# Ranking variants of a minibinder against a Rotaria tetratricopeptide repeat protein

The target is a tetratricopeptide repeat protein 7 N-terminal domain-containing protein from Rotaria, and the sequence used here may represent a single domain of it.

Target sequence: MATGTPTTNSHSGKHRLDPEIEKYRLELNWAKILDKLKSVKVSEYVKFLEGEAQLEYYLQQYPLTDYRHIEQSRNDLIRVENLLKSGGSIRSFEGQCLLAKLYYAQSRYDECLTYVNLAISSIPNDINQQSNRSSLLLAEIYALNGLLLEKKMKIYLK

Its binding site is mostly helical and mixes hydrophobic side chains with polar and charged ones. An 87-residue minibinder lies across the site, using two helices and the loop between them.

Starting binder sequence: MTEEEKGLSDEEELELYKKQIQENAKFSLPILWDQFYESSKVLKVQRKILGILEIVADIMKKYGVEGYEEFKASHDELLRRVEEALA

In silico complex, binder last:
């Protein structure tokens, strides 16, 4: 079990780009975020935002349980992984949630479980006071956890 | 190396996973419903949340989580309304 020491690396800080980007994230309008980022100077946070938006845009078209598009999207999903990790996602709650979703979409279930466990151990103490985005990601993490537990049960049934 | 405390039978281990799935659904449901109602002005967000709820509902049905029938009825009605509004 993780130490339970909370991390506060939620990508908050004075480097937030534009109130409209947070609005679009809450509205799940990933295409508008990607358009906005075309003219913004590259930074760690911009890489995170691009990685998030690319992943979520992909998942709007191909649900997490649809494995048939993995091979066609392999290079795109590798690029998303690199963006998220370069954006600090390994060390933040929201990034760990996004990495878990990314690995699940690729049927990389061991890696998905690693980040599900990290995200659960990294839940911010003030998550109810944070944006609805963090709360939605937490709910998705619990859904992924349930799906991963089901796969464990199916192994035992075999 | 064998210990009775650690040596669960296959049936006991499957029941442990079932309990974990049931508890996980209990943690996720209040968050999902709160977010659904908080998102009443953005139908795309509500539709996304209903999709996540569908995953949880499938797990509840498959593993016998209490309250599935009431949950499913509410979910199906809200899904119908949101999809009509998006059309």
């Amino acid at each position: 079990m993780a130490t339970g020491t909370p991390t506060t690396n939620s990508h908050s800080g004075k480097h937030r780009l534009d109130p409209e980007i947070e609005k679009y994230r809450l509205e799940l309008n990933w295409a508008k975020i990607l358009d906005k980022l075309k003219s913004v100077k590259v930074s760690e946070y911009v890489k995170f935002l691009e990685g998030e938006a690319q992943l979520e845009y992909y998942l709007q078209q191909y649900p997490l349980t649809d494995y048939r598009h993995i091979e066609q999207s392999r290079n795109d999903l590798i690029r998303v992984e690199n963006l998220l990790k370069s954006g600090g996602s390994i060390r933040s709650f929201e990034g760990q949630c996004l990495l878990a979703k990314l690995y699940y979409a690729q049927s990389r279930y061991d890696e998905c479980l690693t980040y599900v466990n990290l995200a659960i151990s990294s839940i911010p103490n003030d998550i109810n006071q944070q944006s609805n985005r963090s709360s939605l990601l937490l709910a998705e993490i619990y859904a992924l956890n349930g799906l991963l537990l089901e796969k464990k049960m199916k192994i035992y049934l075999k | 190396m064998t210990e009775e405390e650690k040596g669960l039978s296959d049936e006991e281990e499957l029941e442990l996973y079932k309990k974990q799935i049931q508890e996980n659904a209990k943690f996720s449901l209040p968050i999902l419903w709160d977010q659904f109602y908080e998102s009443s002005k953005v139908l795309k967000v509500q539709r996304k949340i209903l999709g996540i709820l569908e995953i949880v509902a499938d797990i509840m049905k498959k593993y016998g989580v209490e309250g599935y029938e009431e949950f499913k009825a509410s979910h199906d009605e809200l899904l119908r309304r949101v999809e009509e509004a998006l059309a």

The binder's first helix runs along the target from N132 to L157, passing Y142 and L149. Its second helix meets target residues that include L28, E140, L147 and E150. All structures and binding effects described here are computed predictions, not measurements. Each mutant is built from and compared with the reference, which is the best design so far and initially the starting binder.

1. The first mutation is S to A at position 28, where the serine in the binder's first helix rests against target Y142. The alanine form of the binder is predicted to grip the target more tightly, and it becomes the reference. A28 touches the same tyrosine, so the contacts alone do not explain the gain. Alanine favors a helix more than serine does, and it may also spare the interface the cost of burying a hydroxyl group.

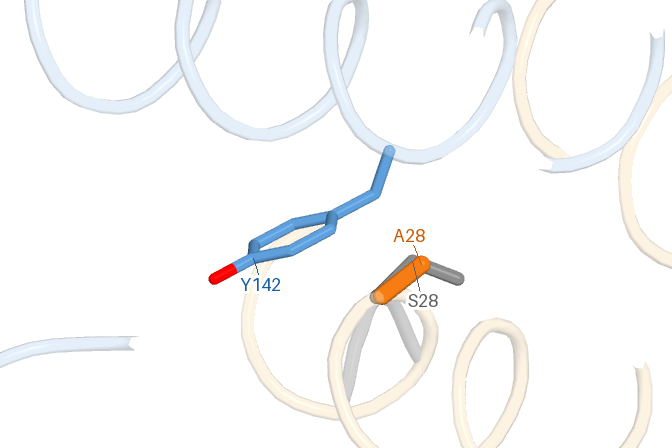
S to A at position 28 beside target Y142, with the old side chain in gray, the new one in orange and target residues in blue. Each close-up shows one of several predicted models, with close polar atoms joined by dashes; a bond that most other predictions lack is treated as absent in the text.

2. The next mutant carries E to L at position 13, replacing a first-helix glutamate that lies against target Y156. Predicted engagement of the target intensifies, and L13 joins A28 in the reference. The leucine also meets Y156, and a nonpolar side chain probably suits that aromatic ring better than a carboxylate does. Elsewhere, binder Y63 gains a hydrogen bond to target E150, while binder N24 loses its hydrogen bond to the backbone of target Y142 and A28 loses contact with that tyrosine.

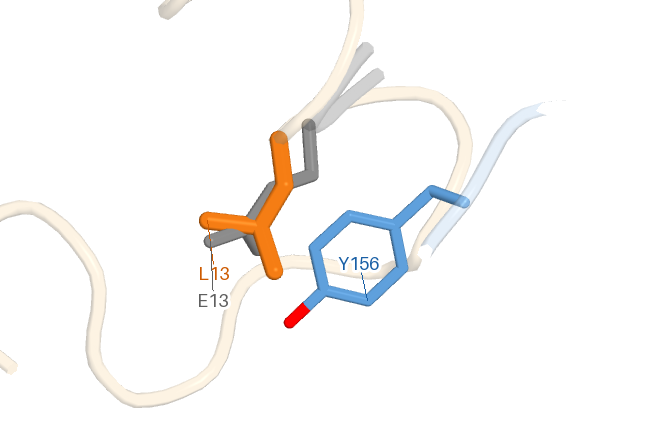
E to L at position 13, shown with target Y156.

3. N to L at position 24 replaces a first-helix asparagine that touches target N145 and forms a hydrogen bond with it. The predicted effect is strongly unfavorable for binding, so the reference keeps N24. Leucine contacts target Y142 and N145 but cannot make the hydrogen bond, and binder I31 loses contact with target A139 and Y142. Although the two side chains are similar in size, leucine probably leaves a polar group on the target covered and without a partner.

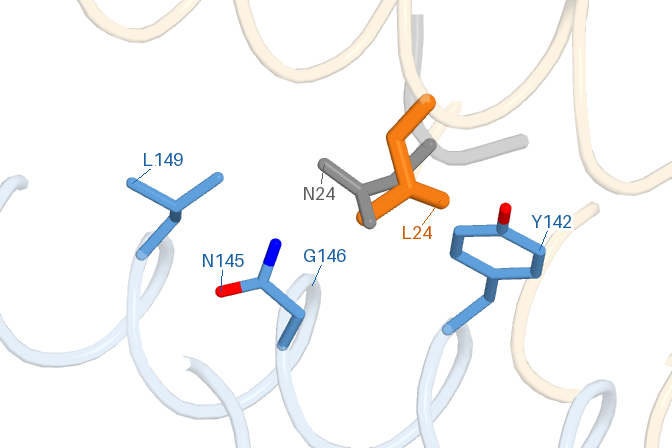
N to L at position 24 among target Y142, N145, G146 and L149.

4. Q to F at position 20 alters a first-helix glutamine that leans on target L149. When binding is modelled, this mutation hurts it badly, and it is not kept. Phenylalanine still touches L149 and finds no new partner, while binder D10 loses contact with target Y156. These small changes do not account for so large a drop, though the rigid ring may fit less well than flexible glutamine. A hydrophobic neighbor does not guarantee that a more hydrophobic residue will help.

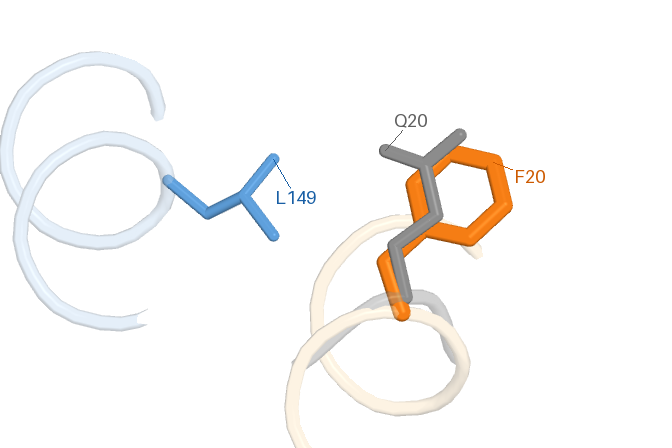
Q to F at position 20, shown with target L149.

5. V to S at position 42 falls in the loop between the binder's helices, where valine touches target E27. The serine form is predicted to grip the target about as tightly, and the reference stands. Serine has no lasting contact with the target, which suggests that the contact between valine and E27 contributes little.

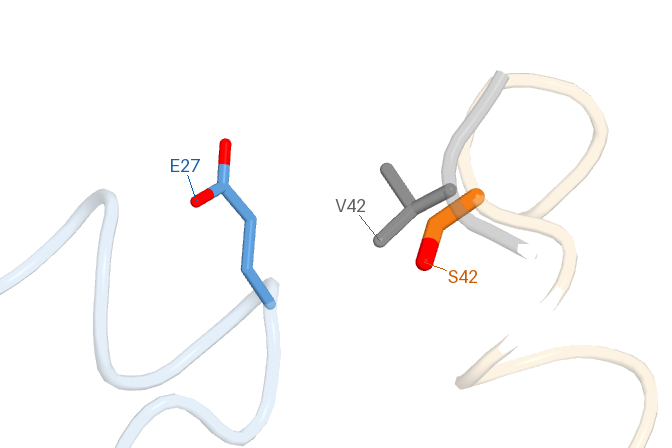
V to S at position 42, shown with target E27.

6. N to Y at position 24 puts a large aromatic residue in place of the asparagine that hydrogen bonds to target N145. Modelled engagement of the target wanes, and N24 stays. Tyrosine reaches target Y142, N145, G146 and L149 and hydrogen bonds to the backbone of Y142, but the bond to N145 is gone and binder I31 loses some of its packing. The new hydrogen bond may explain why tyrosine costs less than leucine. Both results suggest that this spot prefers a compact polar partner for N145.

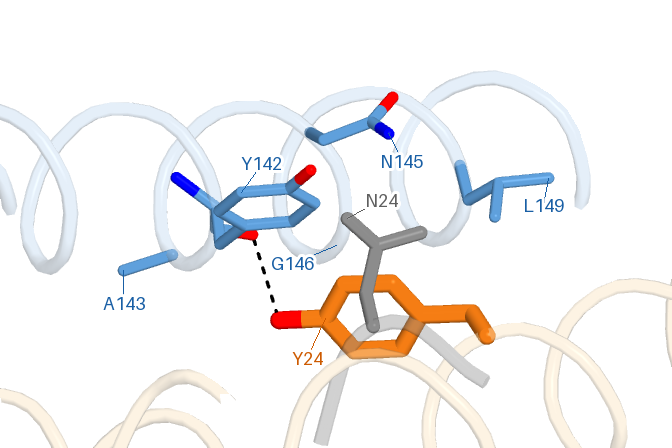
N to Y at position 24 among target Y142, A143, N145, G146 and L149.

7. I to R at position 49 changes a second-helix isoleucine that only grazes target L136. The computed effect on binding is highly unfavorable, and the mutant is set aside. Arginine reaches target Y62 and P63, the binder settles into a different position, and binder I31 loses contact with target S135, L138 and Y142. A long, charged side chain probably cannot fit where the isoleucine sits, so even a residue with little direct contact may matter to how the binder docks.

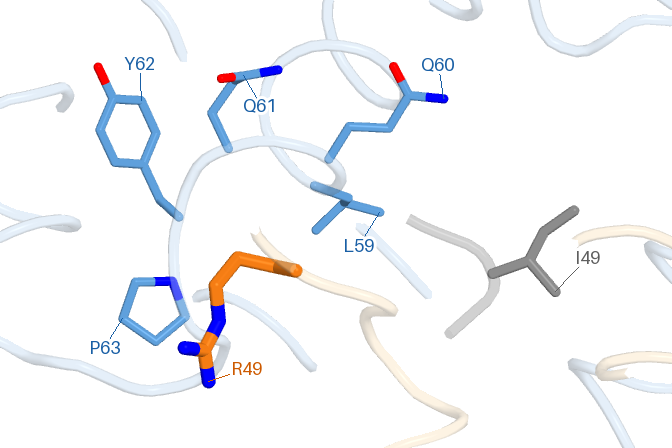
I to R at position 49 with target L59, Q60, Q61, Y62 and P63, the old binder superimposed on the new pose.

8. I to Y at position 55 enlarges a second-helix residue that sits against target L147. In the prediction, this mutation hurts binding, so I55 remains. Tyrosine touches target A143 and L147 and hydrogen bonds to the backbone of L147. However, binder I59 loses contact with target G146, and binder K48 comes near the similarly charged target R133. The bulky ring may disturb its surroundings more than its own contacts repay.

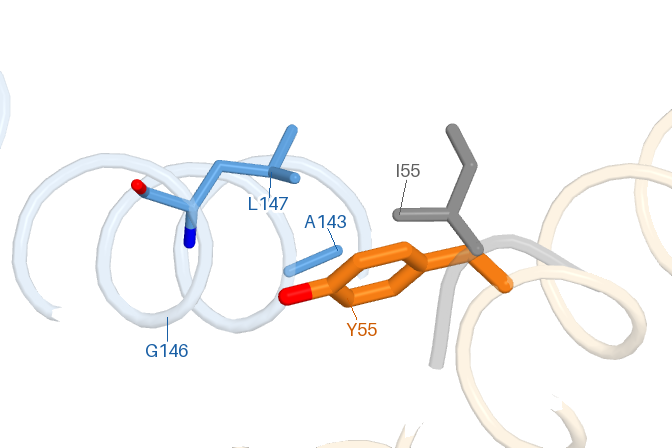
I to Y at position 55 beside target A143, G146 and L147.

9. V to T at position 42 swaps the loop valine next to target E27 for a polar residue of similar shape. The threonine form is expected to hold the target about as tightly, and the reference keeps valine. Threonine only brushes E27, and contacts gained elsewhere, including binder V56 with target A143, bring no clear advantage. As with serine, the likely reading is that this position tolerates small side chains, polar or not.

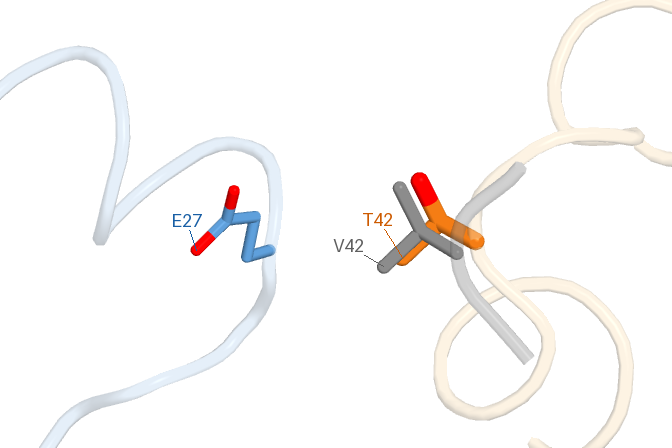
V to T at position 42, shown with target E27.

10. F to K at position 27 replaces a first-helix phenylalanine that lies against target Y142. Predicted engagement of the target intensifies greatly, and the reference now carries L13, K27 and A28. Lysine keeps the contact with Y142. Binder A28 now meets target A139, and binder Q35 and V42 meet target L136, while binder V45 and K48 lose contact with target L28. Lysine may lay its hydrocarbon stem along the ring with its charge in water, letting the helix seat better, although the contacts do not establish why the gain is so large.

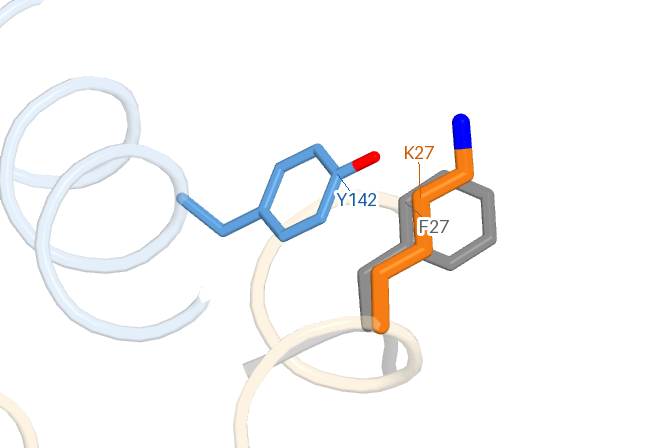
F to K at position 27 beside target Y142.

11. Y to L at position 17 shrinks a first-helix residue that touches target K152, M153 and Y156. The predicted effect is roughly neutral for binding, and Y17 is retained. Leucine keeps K152 and M153 but no longer reaches Y156, while binder K62 gains a salt bridge with target E150. A medium-sized hydrophobic side chain seems to supply most of what this position needs, unless the salt bridge masks a loss.

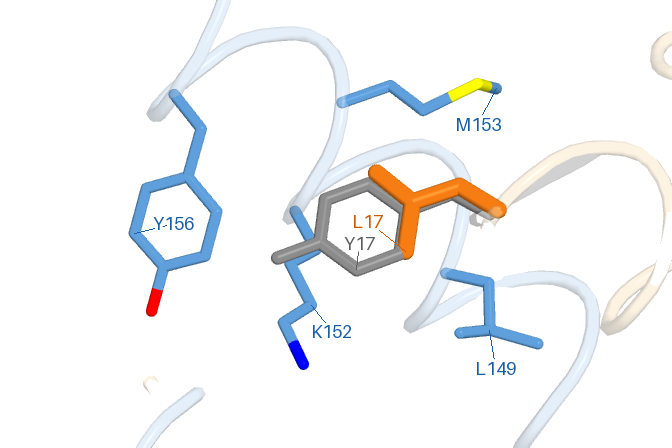
Y to L at position 17 among target L149, K152, M153 and Y156.

12. E to G at position 5 removes a glutamate that forms a salt bridge with target K152 from a loop near the binder's N terminus. When binding is computed, the mutation neither clearly helps nor hurts, and the reference is unchanged. Glycine makes no stable contact with the target. The salt bridge is probably worth little, as is common when water can readily solvate both charges.

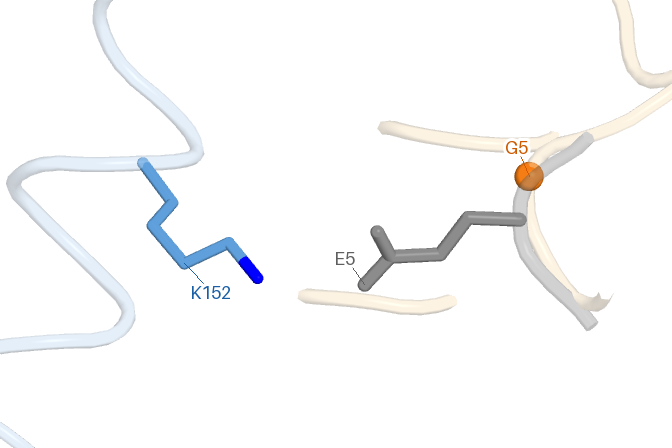
E to G at position 5, shown with target K152.

13. E to D at position 5 keeps the charge that pairs with target K152 but shortens the side chain by one carbon. The aspartate form is predicted to grip about as tightly as the reference, which keeps E5. Aspartate also has no persistent contact with the target. Two different replacements thus give up the salt bridge at no evident cost, supporting the inference that it is dispensable.

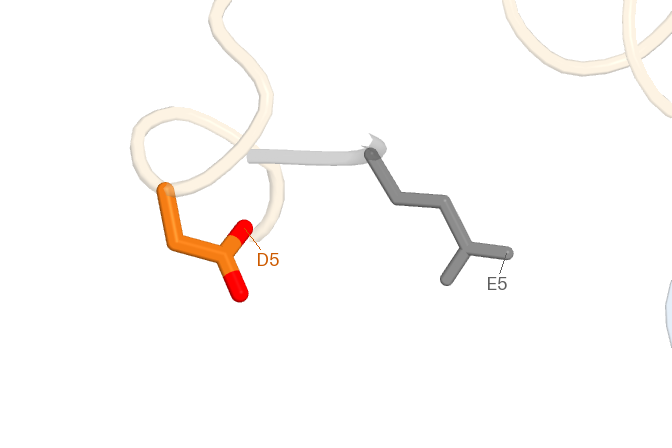
E to D at position 5, with the old binder superimposed on the new pose and no target residue near enough to draw.

14. Q to E at position 35 adds a negative charge to a first-helix residue that hydrogen bonds to target N132 and touches N132, S135 and L136. Engagement of the target is predicted to wane, so Q35 stays. Glutamate still touches N132 and S135 but loses the hydrogen bond and the contact with L136. Glutamine's amide can donate a hydrogen bond, whereas a carboxylate can only accept one and is costlier to shield from water, and either difference could explain the loss.

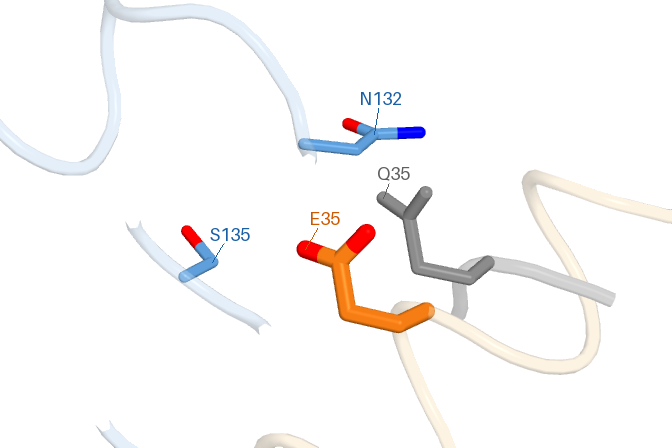
Q to E at position 35 with target N132 and S135, the old binder superimposed on the new pose.

15. Q to H at position 22 changes a first-helix glutamine that has no consistent contact with the target. The computed effect is essentially neutral for binding, and the mutation is not carried forward. Histidine finds no steady partner either, so this position probably lies outside the working interface.

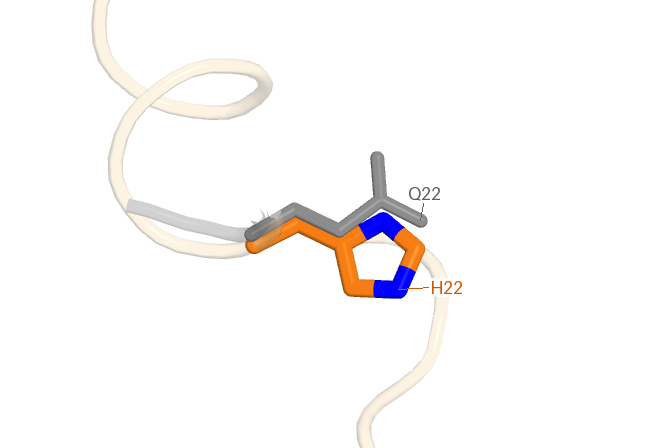
Q to H at position 22, with no target residue near enough to draw.

The best design overall is mutant 10, which combines E to L at position 13, F to K at position 27 and S to A at position 28. Its predicted binding is far better than that of the starting binder, and its interface is modelled with confidence.

Final binder sequence: MTEEEKGLSDEELLELYKKQIQENAKKALPILWDQFYESSKVLKVQRKILGILEIVADIMKKYGVEGYEEFKASHDELLRRVEEALA

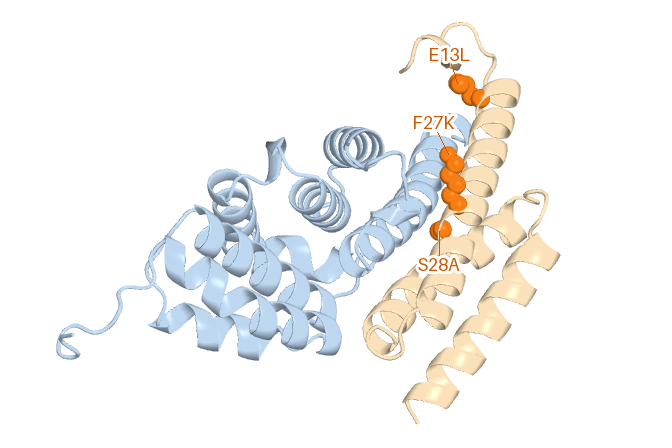
The whole final complex, with the target in pale blue, the binder in pale orange and the side chains that differ from the start as orange spheres.

Against this target, the predictions favor a largely hydrophobic interface with a few well-placed polar groups. On the binder's first helix, they prefer leucine to glutamate at position 13 against target Y156, lysine to phenylalanine at 27 against target Y142, and alanine to serine at 28 near target A139. They also favor neutral amides at 24 and 35 as hydrogen bond partners for target N145 and N132. Between those two, binder I31 touches target S135, L138, A139 and Y142, and it loses contacts in several of the poorer mutants.

On the second helix, the predictions favor keeping isoleucine at 49, which in the final model meets target L136, A139 and E140, and at 55 against target L147. Binder I52 and I59 add packing, K48 pairs with target E56 and E140, and Y63 hydrogen bonds to target E150, though no mutant tests these four positions. Binder positions 5, 17, 22 and 42 tolerate the replacements tried. The predictions argue against the aromatic replacements at 20, 24 and 55, leucine at 24, a negative charge at 35 and arginine at 49, even where the new side chain touches more of the target.